Antibody Fv designs against a Streptomyces anti-sigma regulatory factor

Target, an anti-sigma regulatory factor (Ser/Thr protein kinase) from Streptomyces: MPFGGTAGRPALRARSRPPLRRTDFALPARAESVAKARRLVRGLLAGWGADEETCDTAALVVSELFTNTVVHTGSGSVVCELREETGSTAREGTPLRLEVCGRRPGPPTCPAPRTRLPQEEHGRGLLLVEAVSEAWGIRDVRGCGWSVWARLPAAAAER

Starting Fv, numbered sequentially along its heavy (H:) and light (L:) chains: VH: EVKLVESGGGLVQPGGSRKLSCAASGFTFSRKRMAWVRQAPGKGPEWVAFINPSGSKKYYADTVTGRFTISRENAKNTLYLEMSSLRSEDTAMYYCARRTISNNSLVGLDYWGQGTSVTVSS VL: DVVMTQTPLSLPVSLGDQASISCRSSQSVVSYAGNTYLHWYLQKPGQSPKLLIYKVSSRFSGVPDRFSGSGSGTDFTLKISRVEAEDLGVYFCSQSLGAPSTFGGGTKLEIK

Folding the sequences together gives this model.
Amino acid sequence: MPFGGTAGRPALRARSRPPLRRTDFALPARAESVAKARRLVRGLLAGWGADEETCDTAALVVSELFTNTVVHTGSGSVVCELREETGSTAREGTPLRLEVCGRRPGPPTCPAPRTRLPQEEHGRGLLLVEAVSEAWGIRDVRGCGWSVWARLPAAAAER
Amino acid sequence: EVKLVESGGGLVQPGGSRKLSCAASGFTFSRKRMAWVRQAPGKGPEWVAFINPSGSKKYYADTVTGRFTISRENAKNTLYLEMSSLRSEDTAMYYCARRTISNNSLVGLDYWGQGTSVTVSS
Amino acid sequence: DVVMTQTPLSLPVSLGDQASISCRSSQSVVSYAGNTYLHWYLQKPGQSPKLLIYKVSSRFSGVPDRFSGSGSGTDFTLKISRVEAEDLGVYFCSQSLGAPSTFGGGTKLEIK
Repeated sequence: MPFGGTAGRPALRARSRPPLRRTDFALPARAESVAKARRLVRGLLAGWGADEETCDTAALVVSELFTNTVVHTGSGSVVCELREETGSTAREGTPLRLEVCGRRPGPPTCPAPRTRLPQEEHGRGLLLVEAVSEAWGIRDVRGCGWSVWARLPAAAAER
Repeated sequence: EVKLVESGGGLVQPGGSRKLSCAASGFTFSRKRMAWVRQAPGKGPEWVAFINPSGSKKYYADTVTGRFTISRENAKNTLYLEMSSLRSEDTAMYYCARRTISNNSLVGLDYWGQGTSVTVSS
Repeated sequence: DVVMTQTPLSLPVSLGDQASISCRSSQSVVSYAGNTYLHWYLQKPGQSPKLLIYKVSSRFSGVPDRFSGSGSGTDFTLKISRVEAEDLGVYFCSQSLGAPSTFGGGTKLEIK
């Protein structure tokens, strides 16, 4: 056979999924910012059509992660990122990831200092994050120090 | 109305096994964290196990770790507790309970079943 | 484990009296975000426990306003302004910040 042609059979006709949504915001690294972080997360998730359980869970998680960042870093501001992720199974729906990172005070290019979560802090807010999240972890962010992320249970499964 | 109904209790010999069930209705079971809590006669409640909505994360009291297994079948709205290597100190009323987040905080165990009795006697 | 200590163990009252029940935790039950994970339950005779108060002072759905909770740090109080017959039973405090969650040993509210 001299040639096979370039037109292979498409492996699958996949349904187009909506683009995964993502947003972030930054707030001053102060305790009074926590209530605003909750309102921003709730408003973003409500606009994405998330149910009340998801909004309440995310509000709990952002409150603990934000305050942990304020307490454990010399940051000037805190960046919160909320995004949808590809689910590992169709039954999970669209999982959500919330990530919180401190930034240094001063010039916008100045990274947040590195931070370490003390072992004794597990008995305060991070045990709550673990209890309500599907997963959580710490990521080393070059020039930003540590970010703390949590993967939250998704809303009702897709069609 | 939220309803939780436990079953599967009874008299068991030491070293024996038992599987408890909890039938849930009146709420979206697959969205809620669930717990088993036990109460020995005349004592305060003692949590036994928690399970997240998907069933992928499970937590146990030290007193039951390695002997008890919590699980759930979301399609059947049913929570389970498999107990093995039972001891006399496991004798208690066993409750199924719902763990709820409201606003930005856990509100404790907001609904409890009526319980099923497990008696471990030599 | 966080030990929850209740006093008194038994509290005899007359109907219409005010009742006050104390709970002390062996360590703080306040999260980083400032939420205090201290709850109160009532177990009426022959029934399972029912949530009354969560997060120190928030009344659960359907709980009458004669129940109030207060406290901070490690010391907490449940008050009933005018005891009614339906309030009789055993009251438990509980914390849900530490792992594991723990309960007090109970305070029995009973008629003199």

All structures and binding changes here are a computational model's predictions, not observations.

Round 1 tries H:R31N on the starting design, the first baseline. In CDR-H1, H:Arg31 forms a salt bridge with the target's Asp51, hydrogen-bonds to Thr54 and rests against Ala154 and Ala155 (unprefixed residues are always the target's). The variant's predicted hold on the target is weaker. Asparagine keeps only a hydrogen bond to Asp51, so arginine's charge and reach probably both matter.

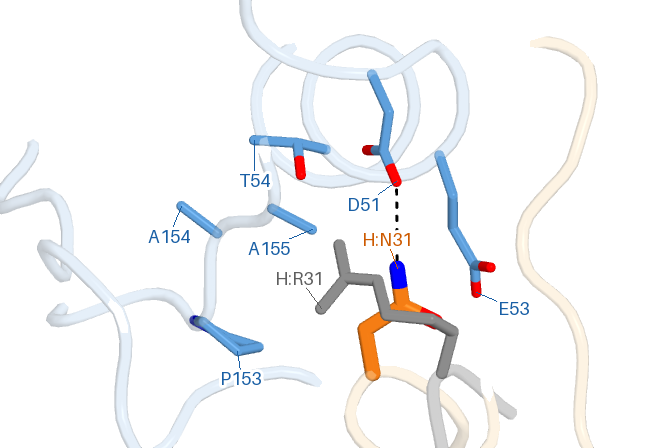
H:R31N near Asp51, Thr54 and Ala154, with the old side chain gray, the new one orange and target residues blue. The close-ups each come from a single predicted structure, whose polar contacts are dashed; the description keeps to bonds found in a majority of the models.

Round 2 tries L:S31D/L:Y37L in CDR-L1, where L:Ser31 hydrogen-bonds to Glu64 and L:Tyr37 lies against Leu128. Predicted binding is far worse than the baseline's, and the model cannot place the variant reliably. Aspartate may repel Glu64 and leucine may cover Leu128 poorly, but neither swap is tested alone.

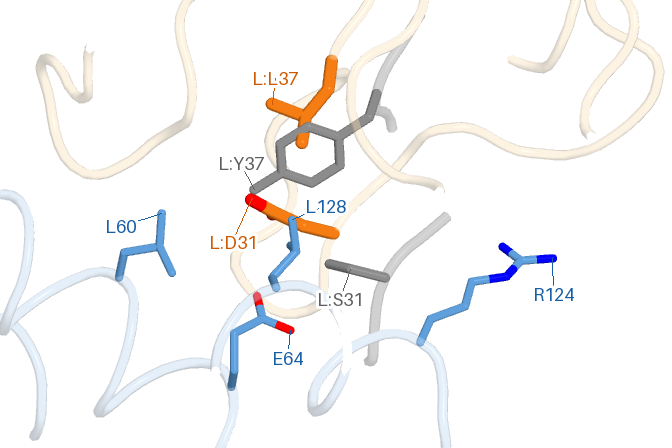
L:S31D/L:Y37L with Leu60, Glu64, Arg124 and Leu128.

Round 3 tries H:N104G/H:S105D/L:Y32S. In CDR-H3, H:Asn104 sits against Arg38 and Ala59, and H:Ser105 grazes Leu60. L:Tyr32 contacts Thr67, Val71 and Glu121, and hydrogen-bonds to His72 and, through its backbone, Glu64. The swaps push predicted binding upward, making this the baseline. H:Asp105 forms a salt bridge with Arg38, while the backbones of H:Gly104 and H:Asn103 gain hydrogen bonds to Asp56 and Arg38 respectively. L:Ser32 makes only light contact. Charge pairing and a closer-fitting loop plausibly explain the gain, though the swaps' shares are unknown.

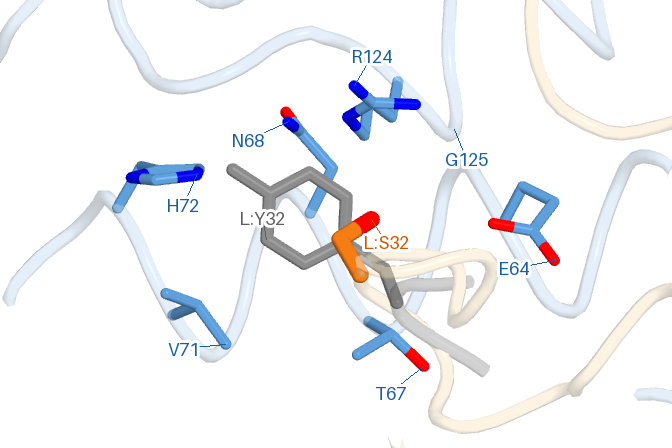
L:Y32S with Glu64, Thr67, Val71 and His72.

Round 4 tries L:S32K/L:L97K. L:Ser32 brushes Glu64, Thr67 and Gly125, and L:Leu97 in CDR-L3 leans on Arg124. The variant's modelled hold is weaker. L:Lys32 settles against Gly125, L:Lys97 only skims Leu128, and the backbone hydrogen bond from L:Ser28 to Arg124 disappears. Neither lysine finds an acidic partner, which may leave their burial uncompensated.

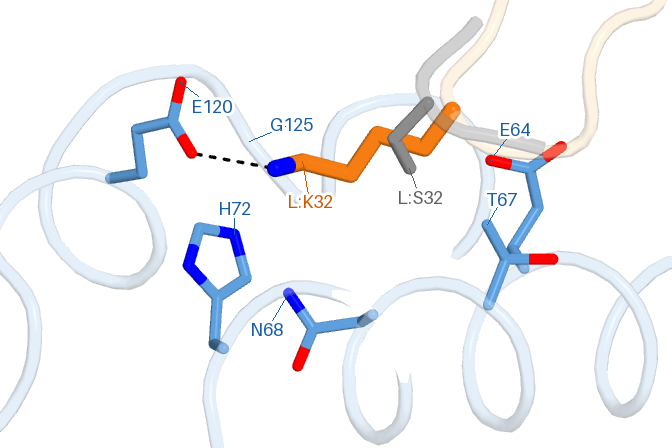
L:S32K with Glu64, Thr67 and Gly125.

Round 5 tries H:K57S/H:S102V/H:D105T. H:Lys57 in CDR-H2 hydrogen-bonds to the backbone of Glu130 and Ser133 and lies along Glu134. H:Ser102 grazes Asp56, and H:Asp105 pairs with Arg38. Predicted binding is much worse than the baseline's, with no trustworthy pose. Removing charged side chains from two separate patches is a likely cause, although the valine could contribute.

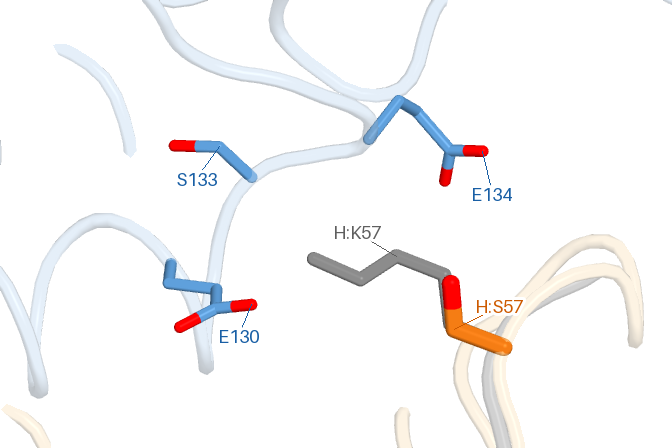
H:K57S laid onto the baseline's pose, with Glu130, Ser133 and Glu134.

Round 6 tries L:L97R, replacing the leucine against Arg124. Predicted binding goes essentially nowhere, so the baseline stays. The arginine just reaches Leu128, and L:Ser28 again loses its bond to Arg124. These Arg124 contacts seem dispensable, which hints that L:S32K was the costlier swap in round 4.

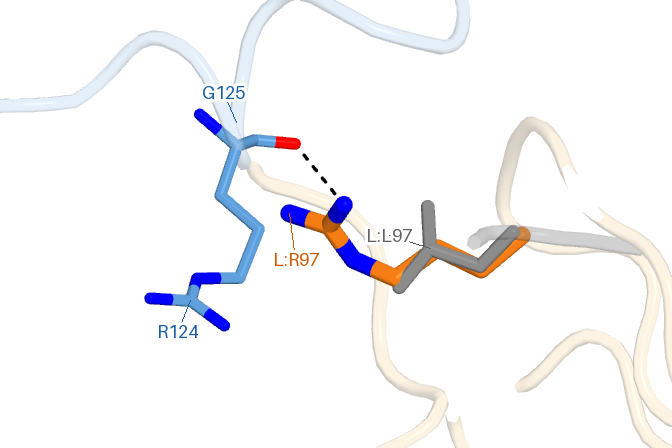
L:L97R with Arg124 and Gly125.

Round 7 tries H:N103I/H:G104P. The backbone of H:Asn103 hydrogen-bonds to Arg38 and Asp56, and that of H:Gly104 to Asp56. The predicted hold is far weaker, and no dependable pose emerges. Proline lacks an amide hydrogen to donate and restricts the backbone, so it probably disrupts this turn, perhaps aided by the branched isoleucine.

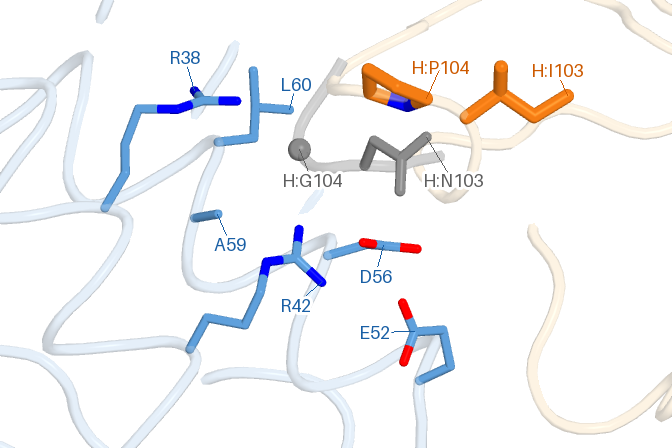
H:N103I/H:G104P laid onto the baseline's pose, with Arg38, Asp56 and Ala59.

Round 8 tries H:R99W in CDR-H3, where H:Arg99 makes only glancing contact with Ala131. Computed binding is better than the baseline's, and the swap is carried forward. Tryptophan packs against Leu128 and Val132, and L:Ser32 gains a hydrogen bond to the Glu64 backbone. A broad aromatic ring likely suits this nonpolar helix face better than a charge does, outweighing lost contacts between H:Arg31 and Ala154 and between L:Leu97 and Arg124.

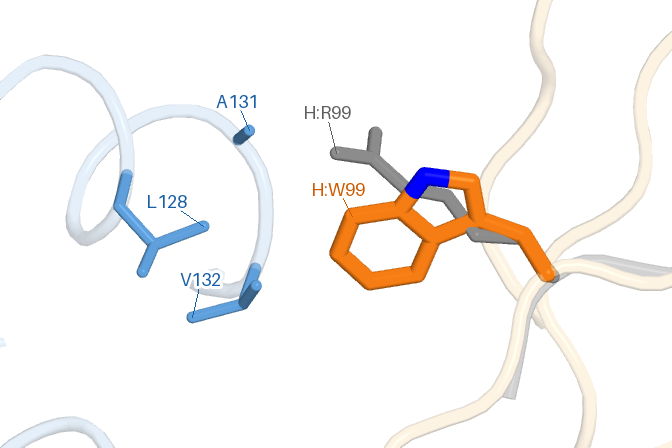
H:R99W with Leu128, Ala131 and Val132.

Round 9 tries H:R33V/H:L106F. H:Arg33 lies against Val132 and hydrogen-bonds to its backbone, while H:Leu106 brushes Leu60 and Leu128. The pair pushes predicted binding downward. Valine still touches Val132 but cannot make the hydrogen bond, and phenylalanine packs against Leu128. H:Lys57 loses contact with Glu130 and Glu134, and H:Ile101 with Thr57. New hydrogen bonds to Ser133 and Glu64 apparently do not compensate.

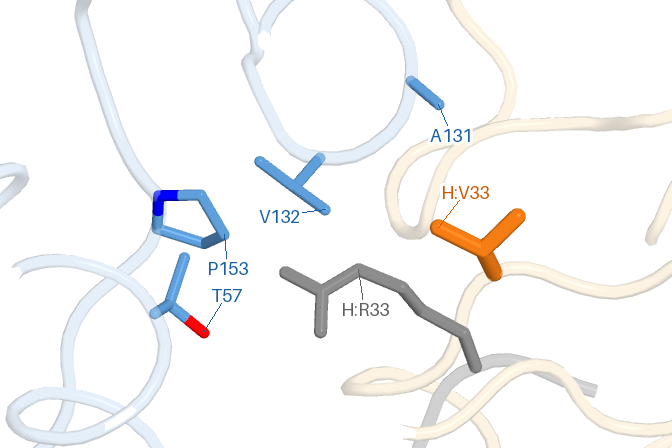
H:R33V with Thr57, Ala131 and Val132.

Round 10 tries H:R33L/H:P53L/H:N103K. H:Arg33 holds Val132, H:Pro53 has no consistent partner, and the H:Asn103 backbone binds Arg38 and Asp56. The variant's expected hold is weaker. H:Leu53 reaches Pro153 and H:Arg31 gains a salt bridge with Glu53, but H:Leu33 only skims Ala131 and Val132. H:Lys103 keeps the Asp56 bond without the one to Arg38, and H:Ile101 slips off Val132. Loosening around Val132 and Arg38 may explain the drop.

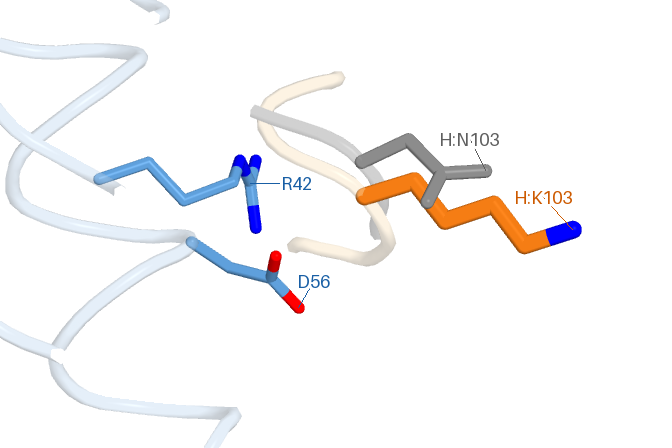
H:N103K with Arg42 and Asp56.

Round 11 tries H:R33N/H:K57Y/H:N103Q. H:Arg33 and H:Lys57 hydrogen-bond to the target backbone at Val132, Glu130 and Ser133, and H:Asn103 binds Arg38 and Asp56. Predicted binding is far worse than the baseline's, and the pose is too uncertain to read. Losing both long, positive donors beside an acidic stretch seems more damaging than the conservative glutamine swap.

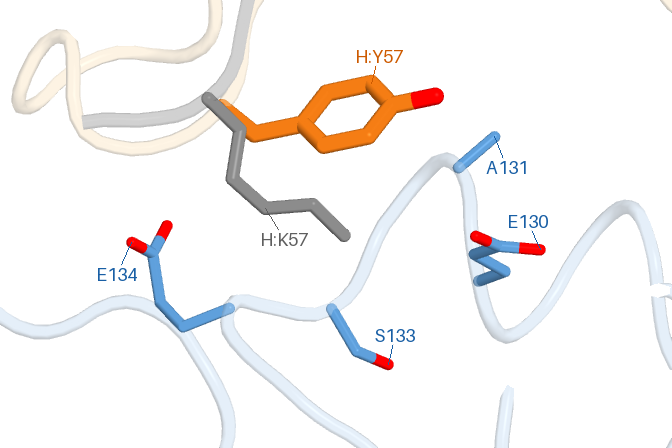
H:K57Y laid onto the baseline's pose, with Glu130, Ser133 and Glu134.

Round 12 tries H:I101T/L:S31G/L:Y37D. H:Ile101 nestles among Asp56, Thr57, Leu60 and Val132, L:Ser31 bonds to Glu64, and L:Tyr37 covers Leu128. The swaps push predicted binding sharply downward. Threonine and aspartate make only faint contact, and glycine has no stable partner. H:Gly104 and L:Ser32 also lose their bonds to Asp56 and Glu64. Despite some new packing elsewhere, smaller, more polar residues probably leave the nonpolar surface poorly covered.

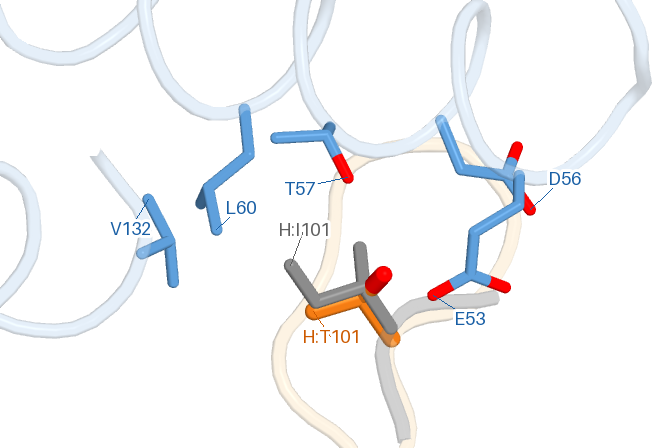
H:I101T with Asp56, Thr57, Leu60 and Val132.

Round 13 tries H:S56T in CDR-H2, where H:Ser56 hydrogen-bonds to Glu134. The modelled hold is about the same, and the swap is not kept. Threonine preserves the bond, and H:Arg31 regains its bond to the Ala154 backbone. The hydroxyl appears to do the work, with the extra methyl merely tolerated.

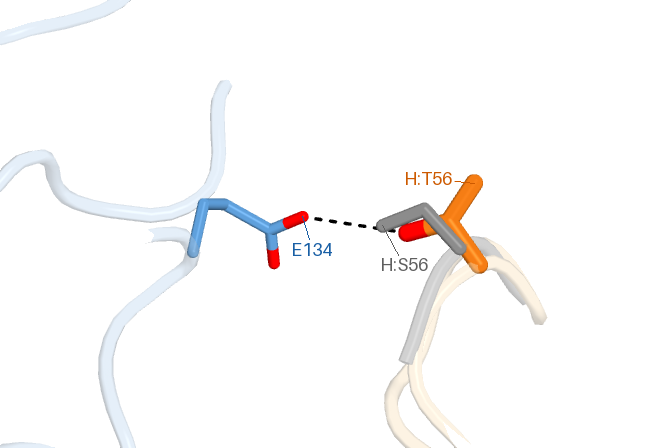
H:S56T with Glu134.

Round 14 tries H:N103Q/L:P100R. H:Asn103 binds Arg38 and Asp56 through its backbone, and L:Pro100 in CDR-L3 makes no lasting contact. Predicted binding is better than the baseline's, so both swaps are carried forward. Glutamine keeps the same backbone bonds, and L:Arg100 also stays off the target. H:Trp99 adds contact with Ala131 and L:Leu97 returns to Arg124, while L:Gln27 loses a hydrogen bond to Arg124. The contacts do not clearly explain the gain, but the result suggests glutamine was not the problem in round 11.

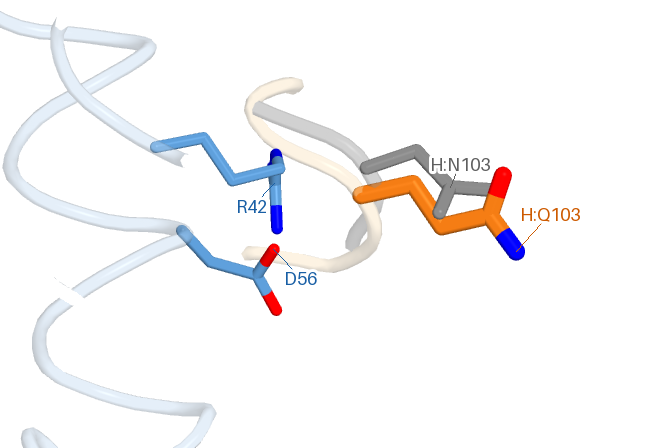
H:N103Q with Arg42 and Asp56.

Round 15 tries H:K57R. H:Lys57 bonds to the backbone of Glu130 and Ser133 and rests on Glu134. The swap leaves predicted binding roughly level, and lysine stays. Arginine still lies along Glu134 and trades the backbone bonds for a salt bridge with Glu130, while H:Tyr59 loses its hydrogen bond to that glutamate. Either long, positive side chain seems to serve.

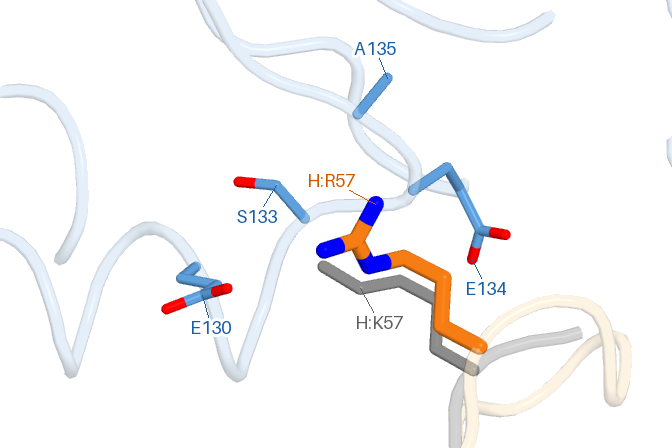
H:K57R with Glu130, Ser133 and Glu134.

Round 16 tries H:R31S/H:R33T/H:F50H. H:Arg31 engages Asp51, Glu53, Thr54, Ala154 and Ala155, H:Arg33 holds Val132, and H:Phe50 grazes Ala131. The predicted hold is much weaker. Serine only brushes Glu53, threonine and histidine find no steady partners, and H:Tyr59 stops packing against Glu130. Short, neutral residues probably cannot replace the arginines, in keeping with round 1.

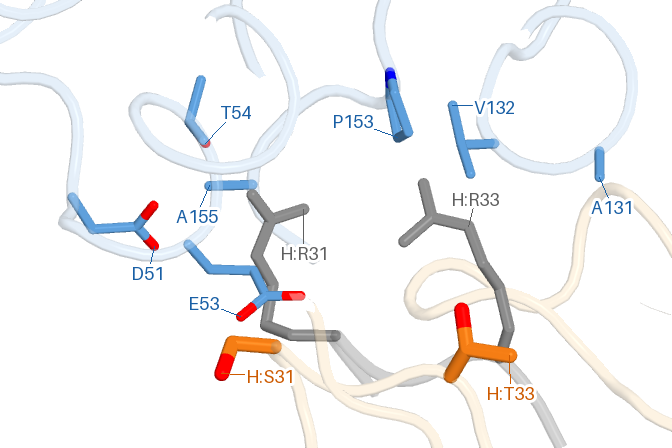
H:R31S/H:R33T with Asp51, Glu53, Thr54 and Val132.

The best design is the round 14 baseline, carrying H:R99W/H:N103Q/H:N104G/H:S105D/L:Y32S/L:P100R. It has a confidently modelled interface and is predicted to bind far better than the start.

Final sequence: VH: EVKLVESGGGLVQPGGSRKLSCAASGFTFSRKRMAWVRQAPGKGPEWVAFINPSGSKKYYADTVTGRFTISRENAKNTLYLEMSSLRSEDTAMYYCARWTISQGDLVGLDYWGQGTSVTVSS VL: DVVMTQTPLSLPVSLGDQASISCRSSQSVVSSAGNTYLHWYLQKPGQSPKLLIYKVSSRFSGVPDRFSGSGSGTDFTLKISRVEAEDLGVYFCSQSLGARSTFGGGTKLEIK

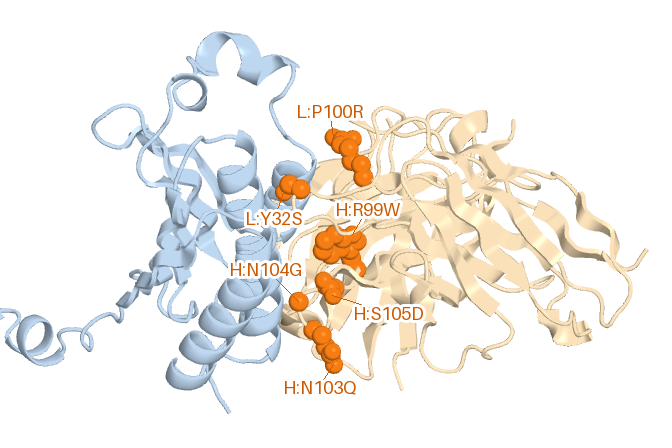
The final complex, with the target pale blue, the binder pale orange and side chains that differ from the start as orange spheres.

Against this target, the predictions favor a nonpolar center flanked by matched charges and hydrogen bonds. In the center, they favor tryptophan at H:99 over Leu128, Ala131 and Val132, with H:Ile101 and L:Tyr37 retained beside it. The acidic flanks suit long, positive side chains: arginine at H:31 for Asp51, and lysine or arginine at H:57 near Glu130 and Glu134. Serine or threonine at H:56 supplies a hydroxyl to Glu134. Arginine also looks preferable at H:33, although it is only ever replaced alongside other swaps.

At Arg38 and Asp56, the predictions favor glycine at H:104 and aspartate at H:105 in a loop free to make backbone hydrogen bonds. Near Glu64 they favor serines at L:31 and L:32, while L:97 accepts leucine or arginine. Shortening the CDR-H1 arginines is best avoided. So, on the evidence of combined swaps only, are proline at H:104, an acid at L:31, lysine at L:32 and small polar residues over the nonpolar center.